# Designing a minibinder for a ferredoxin-type protein

The target is a bacterial 2Fe-2S ferredoxin-type domain-containing protein. Its site is an exposed strand edge beside a helix.

Target sequence: MKHSISLTVNGDCVDAVVKDNLTLLDFLRDQLFLTGTKKGCEEGECGACTVMLDGKPVNSCCTLAVECDGHDIITVEGTAENGMLHPIQKQFIEKWAMQCGYCTPGMIMSAKALLDVNRHPTELEIREAIEGNLCRCTGYAKIVEAIQAAAAQMNWEEESENA

Starting 90-residue binder: HLPSRVKSMMGMAMEDEDGEEYRANIWVYLEDGRMLRIVIGEGLSKEEALQFLEDKLERYAEYMSEEIRERFREFIEDFRNHDRAELVVN

Computed backbone of the complex, before any changes:
Amino acid sequence: MKHSISLTVNGDCVDAVVKDNLTLLDFLRDQLFLTGTKKGCEEGECGACTVMLDGKPVNSCCTLAVECDGHDIITVEGTAENGMLHPIQKQFIEKWAMQCGYCTPGMIMSAKALLDVNRHPTELEIREAIEGNLCRCTGYAKIVEAIQAAAAQMNWEEESENA
Amino acid sequence: HLPSRVKSMMGMAMEDEDGEEYRANIWVYLEDGRMLRIVIGEGLSKEEALQFLEDKLERYAEYMSEEIRERFREFIEDFRNHDRAELVVN
């Protein structure tokens, strides 16, 4: 069965017709050509496919495209501002929190979901935010450091804009 | 419903490799720098695909100049008469 859906992806409007069994992951990658979101286990266990749906992190491999009708999706492609890396992306590079890069888009989205609502997270809050994201290449200590540094950068940049 | 008026468009509609079903992908660029995507990913008959495209023209016509609307109509008519069509509006 095919469905007409209308949604926002990375600030852009999308009108599409999709089959009722199309996952959000396959929709983003194969029909919108947004390949920054990676396929992992496709069973909801590794978090590689994490995107934001209405400001909350979801596993796109376990979400249907038809469920996203009328909703707002943000992927890693949509985190950059004015062509500049988001502080989270920058700190992942600077802290060596990305090596193979496969888990990184999902980690970035989980971190963004956290920092959008909590600009001063504790280490426990950070670990809870990323517990659904598995990574075999990068130590979690580095990822936690990157998220802490990103929060600090975001807070400093806000203060500098007000100065 | 769109944040600004249509500036330009590009896209195509075509029969998929197996035949019998039709796809389309249209990028509509808006004056404020945002975009509208109109997408038939798979699984439509030609008549269904044409109706979808006509519905999208009707839905967004108020954001288009007369020239842009006419180019979209021509694209739909080309697709009606052939197994593929291309749309380019600068």
């Amino acid at each position: 069965m095919k469905h007409s859906i209308s949604l926002t992806v990375n600030g852009d409007c999308v009108d599409a017709v999709v089959k009722d069994n199309l996952t959000l992951l396959d929709f983003l990658r194969d029909q919108l050509f947004l390949t920054g979101t990676k396929k992992g286990c496709e069973e909801g266990e590794c978090g590689a496919c994490t995107v934001m749906l209405d400001g909350k992190p979801v596993n796109s491999c376990c979400t249907l495209a038809v469920e996203c009708d009328g909703h707002d999706i943000i992927t890693v492609e949509g985190t950059a501002e004015n062509g500049m890396l988001h502080p989270i992306q920058k700190q992942f590079i600077e802290k060596w929190a990305m090596q193979c890069g496969y888990c990184t888009p999902g980690m970035i989205m989980s971190a963004k979901a956290l920092l959008d609502v909590n600009r001063h997270p504790t280490e426990l809050e950070i670990r809870e935010a990323i517990e659904g994201n598995l990574c075999r290449c990068t130590g979690y200590a580095k990822i936690v450091e990157a998220i802490q540094a990103a929060a600090a950068q975001m807070n400093w940049e806000e203060e500098s804009e007000n100065a | 419903h769109l944040p600004s008026r249509v500036k330009s468009m590009m896209g195509m509609a075509m029969e998929d490799e197996d035949g019998e079903e039709y796809r389309a992908n249209i990028w509509v660029y808006l004056e404020d720098g945002r975009m509208l995507r109109i997408v038939i990913g798979e699984g439509l008959s030609k008549e269904e695909a044409l109706q979808f495209l006509e519905d999208k023209l009707e839905r967004y016509a108020e954001y288009m100049s007369e020239e842009i609307r006419e180019r979209f109509r021509e694209f739909i008519e080309d697709f009606r008469n052939h197994d593929r069509a291309e749309l380019v509006v600068n």

The binder's third strand pairs with the backbone of target Cys13, Asp15 and Val17, while its helix reaches target Lys2 and Asp15. All structures and outcomes here express a computer model's view of the interface; none comes from an experiment.

Each trial mutates the reference, meaning the best binder so far, which changes only where stated.

## The third strand and its neighbors

Problem: Arg34 grazes target Gly11 and Asp12, Gly43's backbone hydrogen-bonds to target Lys2, and Leu44 rests on target Lys2 and Val17. What does p.Arg34Ala + p.Gly43Ala + p.Leu44Ile do?

Solution: Predicted binding is greatly reduced, with no reliable pose. Added bulk and branching near the backbone may strain the strand's end.

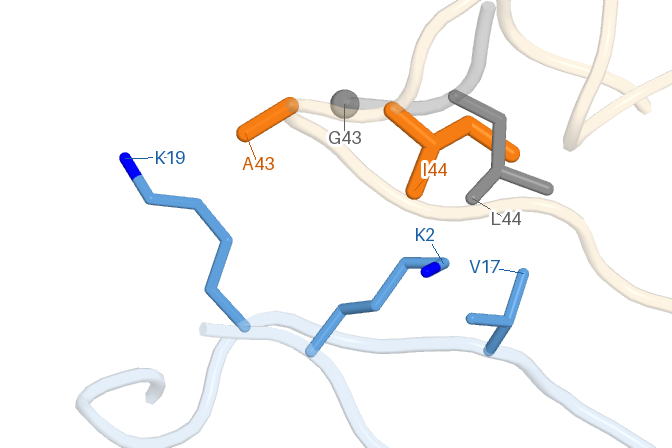
Binder mutations p.Leu44Ile + p.Gly43Ala appear with old side chains gray, new ones orange, and target Lys2, Val17 and Lys19 blue. These views use one predicted model apiece and draw its polar contacts as dashes; the text counts only contacts that most of the models share.

Problem: Arg23 has no lasting contact, Trp27 lies against target Phe33, and Leu44 against target Lys2 and Val17. How does p.Arg23Asn + p.Trp27Arg + p.Leu44Phe fare?

Solution: It is favored by the calculation and becomes the reference. Arg27 only brushes target Leu32, but Phe44 covers target Lys2, Val17, Val18 and Lys19. Binder Gly41 gains backbone pairing with target Val17, and Gly43's hydrogen bond moves to target Lys19. Broader packing and longer pairing plausibly outweigh the lost contacts.

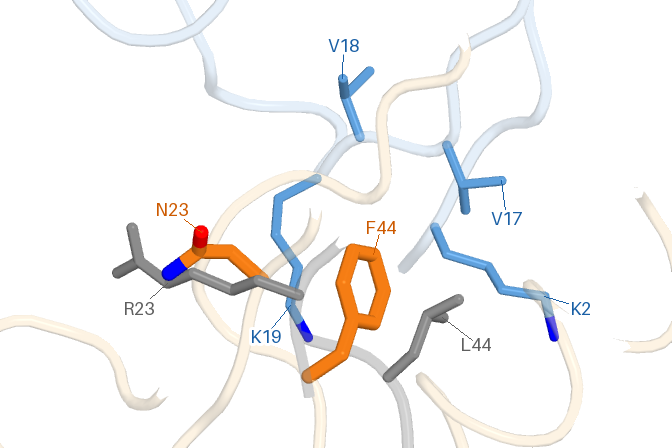
Mutations p.Leu44Phe + p.Arg23Asn are shown with target Lys2, Val17, Val18 and Lys19.

Problem: Asn25 hydrogen-bonds to target Gln31's backbone, while Ile38 skims target Asp15, the salt-bridge partner of binder Lys56. What follows from p.Asn25Glu + p.Ile38Arg + p.Lys56Arg?

Solution: A much weaker binder is expected, and its placement is uncertain. New charges may be hard to accommodate around the paired strands.

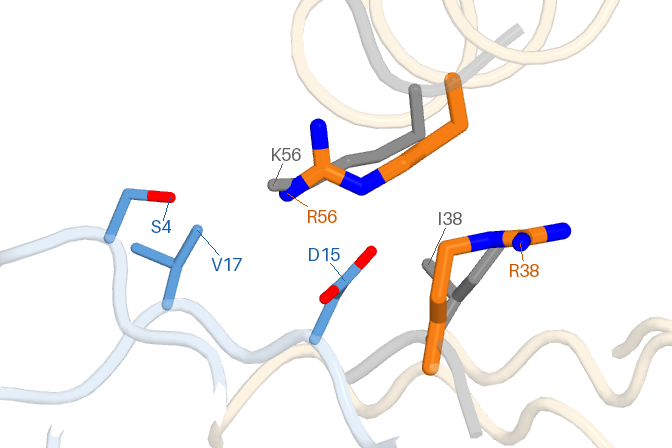
Target Ser4, Asp15 and Val17 accompany p.Ile38Arg + p.Lys56Arg.

Problem: Arg37 and Val39 pair with the target strand, Arg37 also hydrogen-bonds to the backbone of target Gln31 and Leu32, and Phe52 contacts target Lys2 and Val17. What about p.Arg37Glu + p.Val39Leu + p.Phe52Tyr?

Solution: The calculation strongly disfavors it and finds no dependable arrangement. One possible cause is that glutamate cannot donate arginine's side-chain hydrogen bonds.

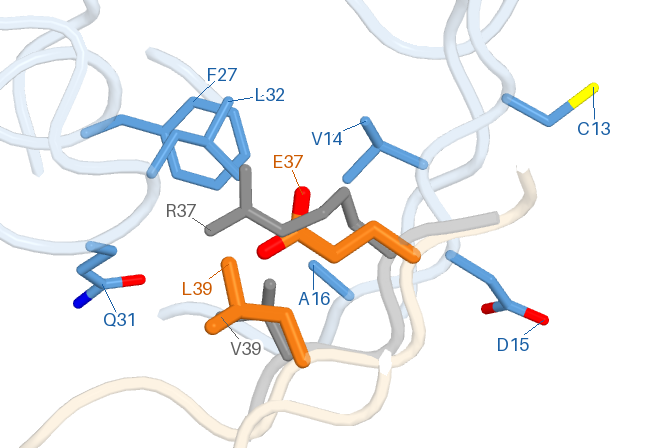
Mutations p.Val39Leu + p.Arg37Glu appear with target Asp15, Gln31 and Leu32.

Problem: Val39 sits against target Ala16, Glu42 grazes target Lys19 and Gln31, and Gly43's backbone bonds to target Lys19. How does p.Val39Thr + p.Glu42Arg + p.Gly43Asp compare?

Solution: Predicted binding is essentially unchanged. Thr39 keeps the pairing and adds a hydrogen bond to target Gln31, Arg42 makes only glancing contact, and Asp43 retains the backbone bond. Threonine's valine-like shape probably helps preserve the fit.

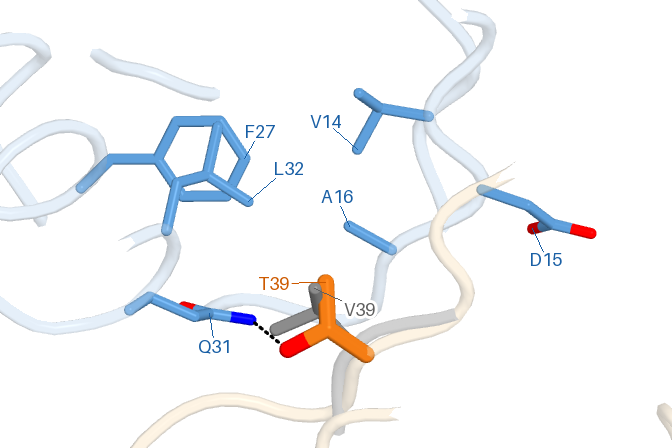
Target Ala16, Phe27 and Gln31 are drawn around p.Val39Thr.

## The binder helix and the strand edge

Problem: Arg34 lacks a steady partner, while the helix holds target Asp15 through Arg59's salt bridge and Tyr60's hydrogen bond. What does p.Arg34Lys + p.Arg59Asn + p.Tyr60Gln change?

Solution: Predicted binding is reduced. Lys34 and Asn59 make no stable contact, and Gln60 scarcely reaches target Asp15. The shorter, neutral helix residues seem less able to satisfy that carboxylate.

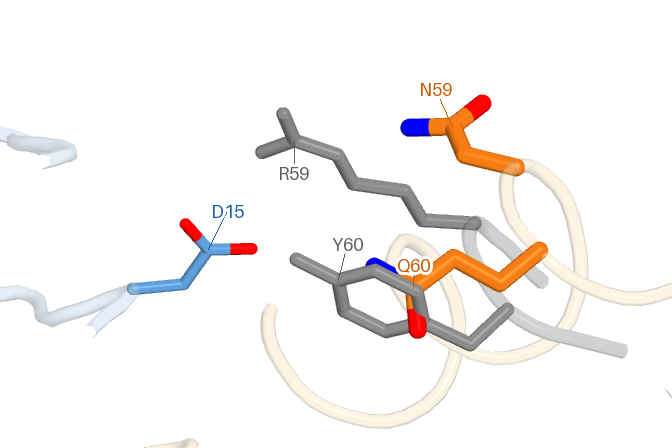
Mutations p.Tyr60Gln + p.Arg59Asn are shown with target Asp15.

Problem: Val39 touches target Ala16, Ile40 and Phe52 meet target Val17, and Phe52 also reaches target Lys2. Where does p.Val39Leu + p.Ile40Phe + p.Phe52Trp lead?

Solution: This is expected to be a weaker binder. Leu39 adds target Leu32, Phe40 keeps target Val17, and Trp52 trades target Lys2 for Ser4. Despite gains elsewhere, binder Asn25, Gly41 and Gly43 lose their hydrogen bonds to target Gln31, Val17 and Lys19, suggesting that the bulk displaces the strand's end.

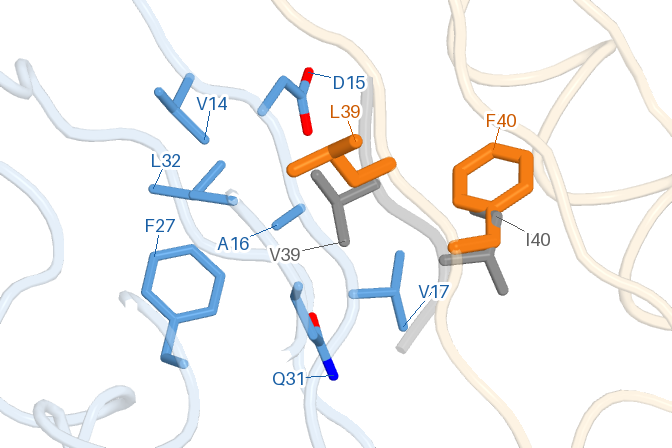
Target Ala16, Val17 and Leu32 accompany p.Val39Leu + p.Ile40Phe.

Problem: Arg34 has no regular contact, Ile40 leans on target Val17, and Gly41 pairs with that valine's backbone. What happens with p.Arg34Tyr + p.Ile40Leu + p.Gly41Leu?

Solution: Predicted binding drops sharply, leaving the pose unresolved. Position 41 may need glycine's small size or backbone freedom.

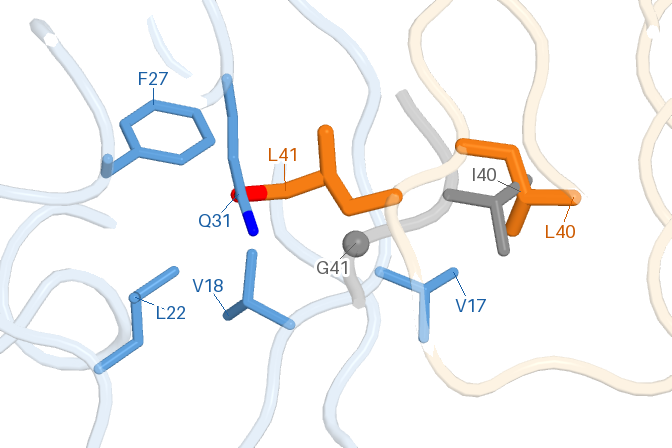
Mutations p.Gly41Leu + p.Ile40Leu appear with target Val17, Leu22 and Phe27.

Problem: Asn25 bonds to target Gln31, Ile38 brushes target Asp15, and Phe44 spans target Lys2 and Val17 through Lys19. How does p.Asn25His + p.Ile38His + p.Phe44Tyr fare?

Solution: It is heavily disfavored by the calculation, without a trustworthy complex. Greater polarity at positions 38 and 44 could disturb hydrophobic packing.

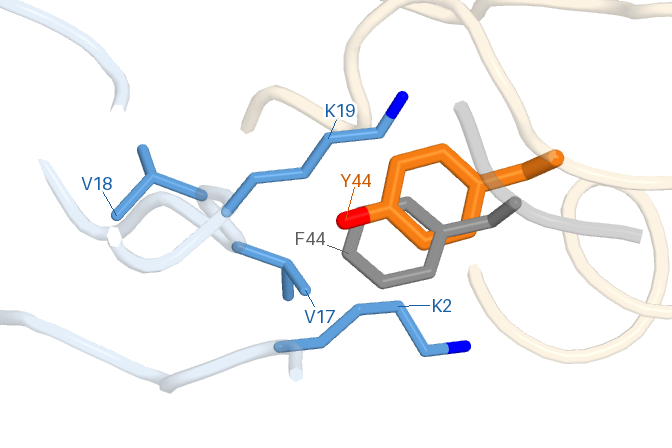
Target Lys2, Val17, Val18 and Lys19 are drawn around p.Phe44Tyr.

Problem: Val39 pairs with target Asp15 and Val17, Phe44 covers the patch around target Val17, and Lys56 bridges to target Asp15. What comes of p.Val39Phe + p.Phe44Trp + p.Lys56Arg?

Solution: Far weaker binding is predicted. No credible pose emerges, so contacts cannot identify the responsible mutation.

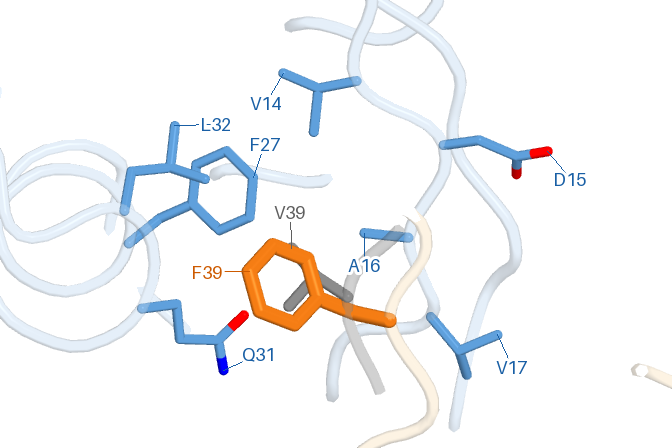
Mutation p.Val39Phe is shown with target Asp15, Ala16 and Val17.

## The loop and the center of the site

Problem: Leu30 has no steady contact, Met35 touches target Asp12 and pairs with target Cys13, and Val39 pairs with target Asp15 and Val17. What does p.Leu30Asp + p.Met35Leu + p.Val39Phe do?

Solution: Predicted binding is improved, making this the reference. Asp30 makes no lasting contact, Leu35 touches target Asp12, and Phe39 rests on target Asp15. The pose shifts, with the strand sliding by one residue: binder Ile38, Ile40 and Glu42 take over the backbone pairing. Binder Arg37 now forms a salt bridge with target Asp15, and binder Glu21 with target Lys19.

The gain may come from seating both isoleucines against the hydrophobic surface between the target's strand and helix. Phe39 also appears in the preceding trial, so its effect cannot be judged apart from its companions.

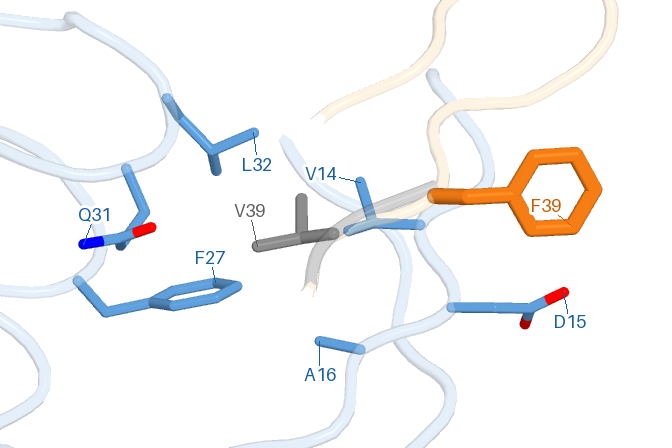
Target Val14, Asp15, Phe27 and Leu32 accompany p.Val39Phe.

Problem: Glu21 and Arg37 bridge to target Lys19 and Asp15, respectively, and Asn23 skims target Gln31. How does p.Glu21Tyr + p.Asn23Gln + p.Arg37Tyr compare?

Solution: The calculation strongly disfavors it and cannot place it reliably. Tyrosines cannot supply either salt bridge, a likely cost.

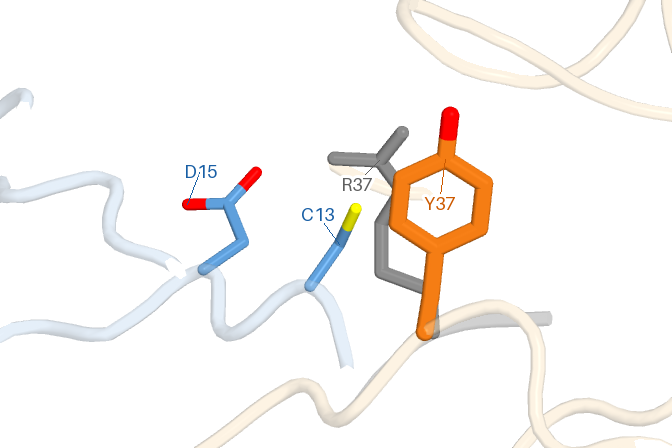
Mutation p.Arg37Tyr appears with target Cys13 and Asp15.

Problem: Asn25 grazes target Phe33, Leu35 meets target Asp12, and Arg37 engages target Cys13 and Asp15. What about p.Asn25Tyr + p.Leu35Asn + p.Arg37Met?

Solution: Predicted binding is greatly reduced. Tyr25 hydrogen-bonds to target Gln31 and lies against target Phe33, Asn35 keeps target Asp12, and Met37 lines target Cys13 through Asp15. The added packing apparently cannot replace the salt bridge.

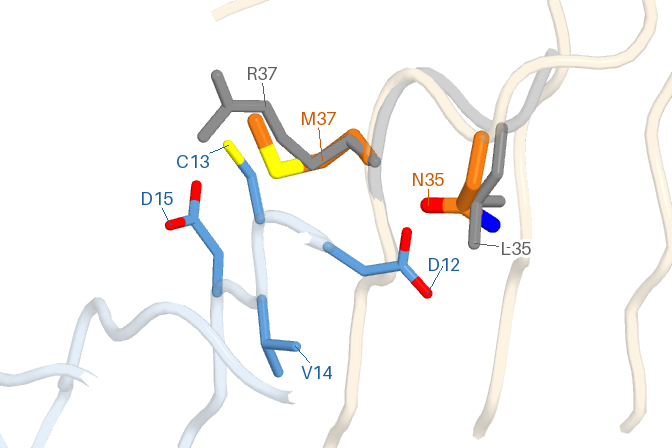
Target Asp12 through Asp15 are drawn with p.Arg37Met + p.Leu35Asn.

Problem: Arg37 bridges to target Asp15, Gly43's backbone now bonds to target Lys2, and Phe52 touches target Val17. What follows from p.Arg37His + p.Gly43Ala + p.Phe52Met?

Solution: A far weaker binder is expected, with no settled pose. Shorter and mostly neutral, histidine is probably a poor substitute for arginine here.

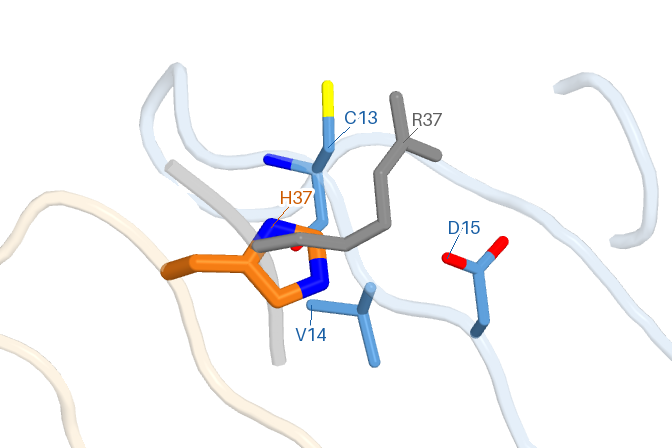
Mutation p.Arg37His is shown with target Cys13, Val14 and Asp15.

Problem: Asn25 and Arg27 lightly touch target Phe33, Arg27 also brushes target Leu32, and Arg37 bridges to target Asp15. Where does p.Asn25Leu + p.Arg27Ile + p.Arg37Ile lead?

Solution: Predicted binding falls steeply, and the geometry is doubtful. Removing positive charge beside an acidic target strand may again be responsible.

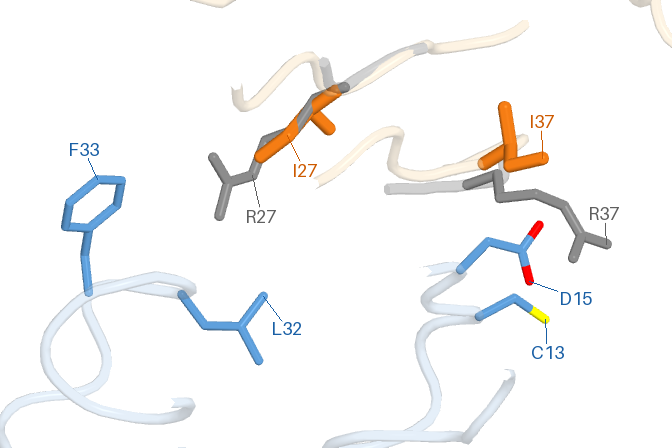
The variant carrying p.Arg37Ile + p.Arg27Ile is overlaid on the reference pose, with target Cys13, Asp15, Leu32 and Phe33.

## Between the target's strand and helix

Problem: Besides pairing backbones, Ile38 contacts target Val14 and Leu32; Ile40 contacts target Ala16, Phe27, Gln31 and Leu32; and Glu42 contacts target Val18, Lys19, Leu22 and Gln31. What does p.Ile38Val + p.Ile40Ala + p.Glu42Ile change?

Solution: It is strongly disfavored by the calculation, with no convincing pose. Smaller residues likely underfill the hydrophobic patch, and isoleucine lacks glutamate's hydrogen-bonding group.

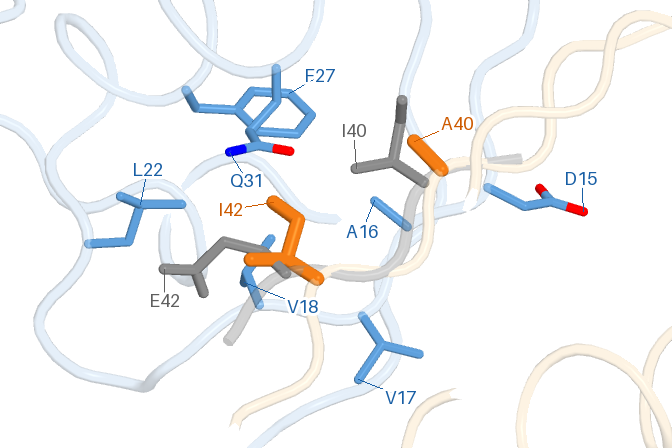
Target Val18, Leu22, Phe27 and Gln31 accompany p.Glu42Ile + p.Ile40Ala.

Problem: Ser4 has no stable partner, Leu35 touches target Asp12, and Ile40 nestles against target Ala16, Phe27 and Leu32. How does p.Ser4Gly + p.Leu35Pro + p.Ile40Leu fare?

Solution: Much weaker binding is expected, and the complex remains uncertain. Proline may distort the loop, or leucine may suit the strand less than isoleucine does.

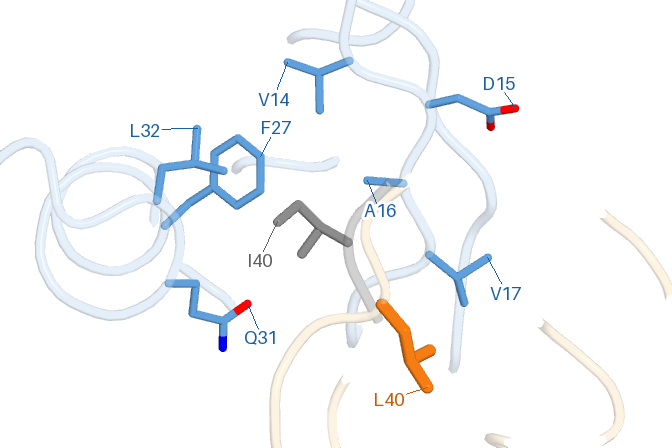
Mutation p.Ile40Leu appears with target Ala16, Phe27 and Leu32.

Problem: Ile40 faces target Phe27 and Leu32, Gly43 bonds to target Lys2, and Phe44 rests on target Lys2 and Val17. What happens with p.Ile40Lys + p.Gly43Lys + p.Phe44Glu?

Solution: Predicted binding is severely reduced, without a secure placement. Burying charges where hydrophobic side chains sit is probably costly.

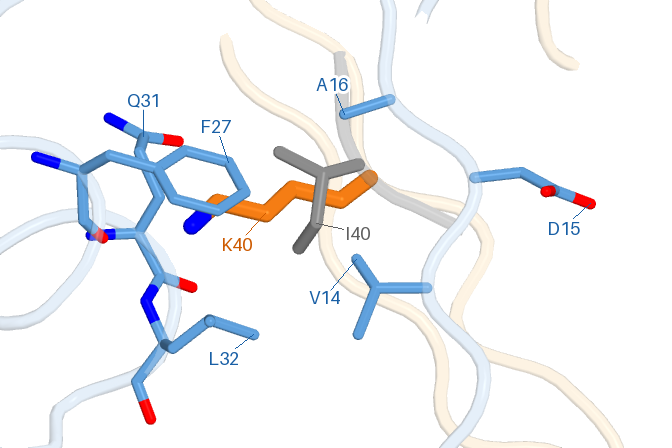
The variant carrying p.Ile40Lys is overlaid on the reference pose, with target Ala16, Phe27 and Leu32.

## What this target wants

The best design carries p.Arg23Asn + p.Trp27Arg + p.Leu30Asp + p.Met35Leu + p.Val39Phe + p.Leu44Phe. Its interface is confidently modelled, and its predicted binding is far better than the starting design's.

Final sequence: HLPSRVKSMMGMAMEDEDGEEYNANIRVYDEDGRLLRIFIGEGFSKEEALQFLEDKLERYAEYMSEEIRERFREFIEDFRNHDRAELVVN

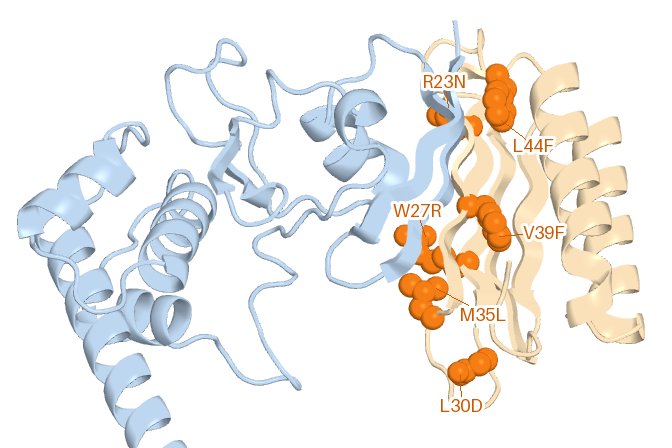
The final complex shows the target in pale blue, the binder in pale orange, and side chains differing from the start as orange spheres.

The predictions favor a strand that pairs with target Cys13, Asp15 and Val17 through binder positions 38, 40 and 42. Branched hydrophobic isoleucines at 38 and 40 cover target Val14, Ala16, Phe27 and Leu32, while the long, polar Glu42 hydrogen-bonds to target Lys19's backbone. Binder phenylalanines at 44 and 52 cover target Val17.

Around this core, they favor complementary charges: binder Arg37 for target Asp15, binder Glu21 for target Lys19, and binder Glu48 for target Lys2. They disfavor designs that replace Arg37, shrink or charge the central isoleucines, enlarge Gly41, or make Phe44 more polar. Because every trial combines mutations, these preferences for individual positions remain inferences.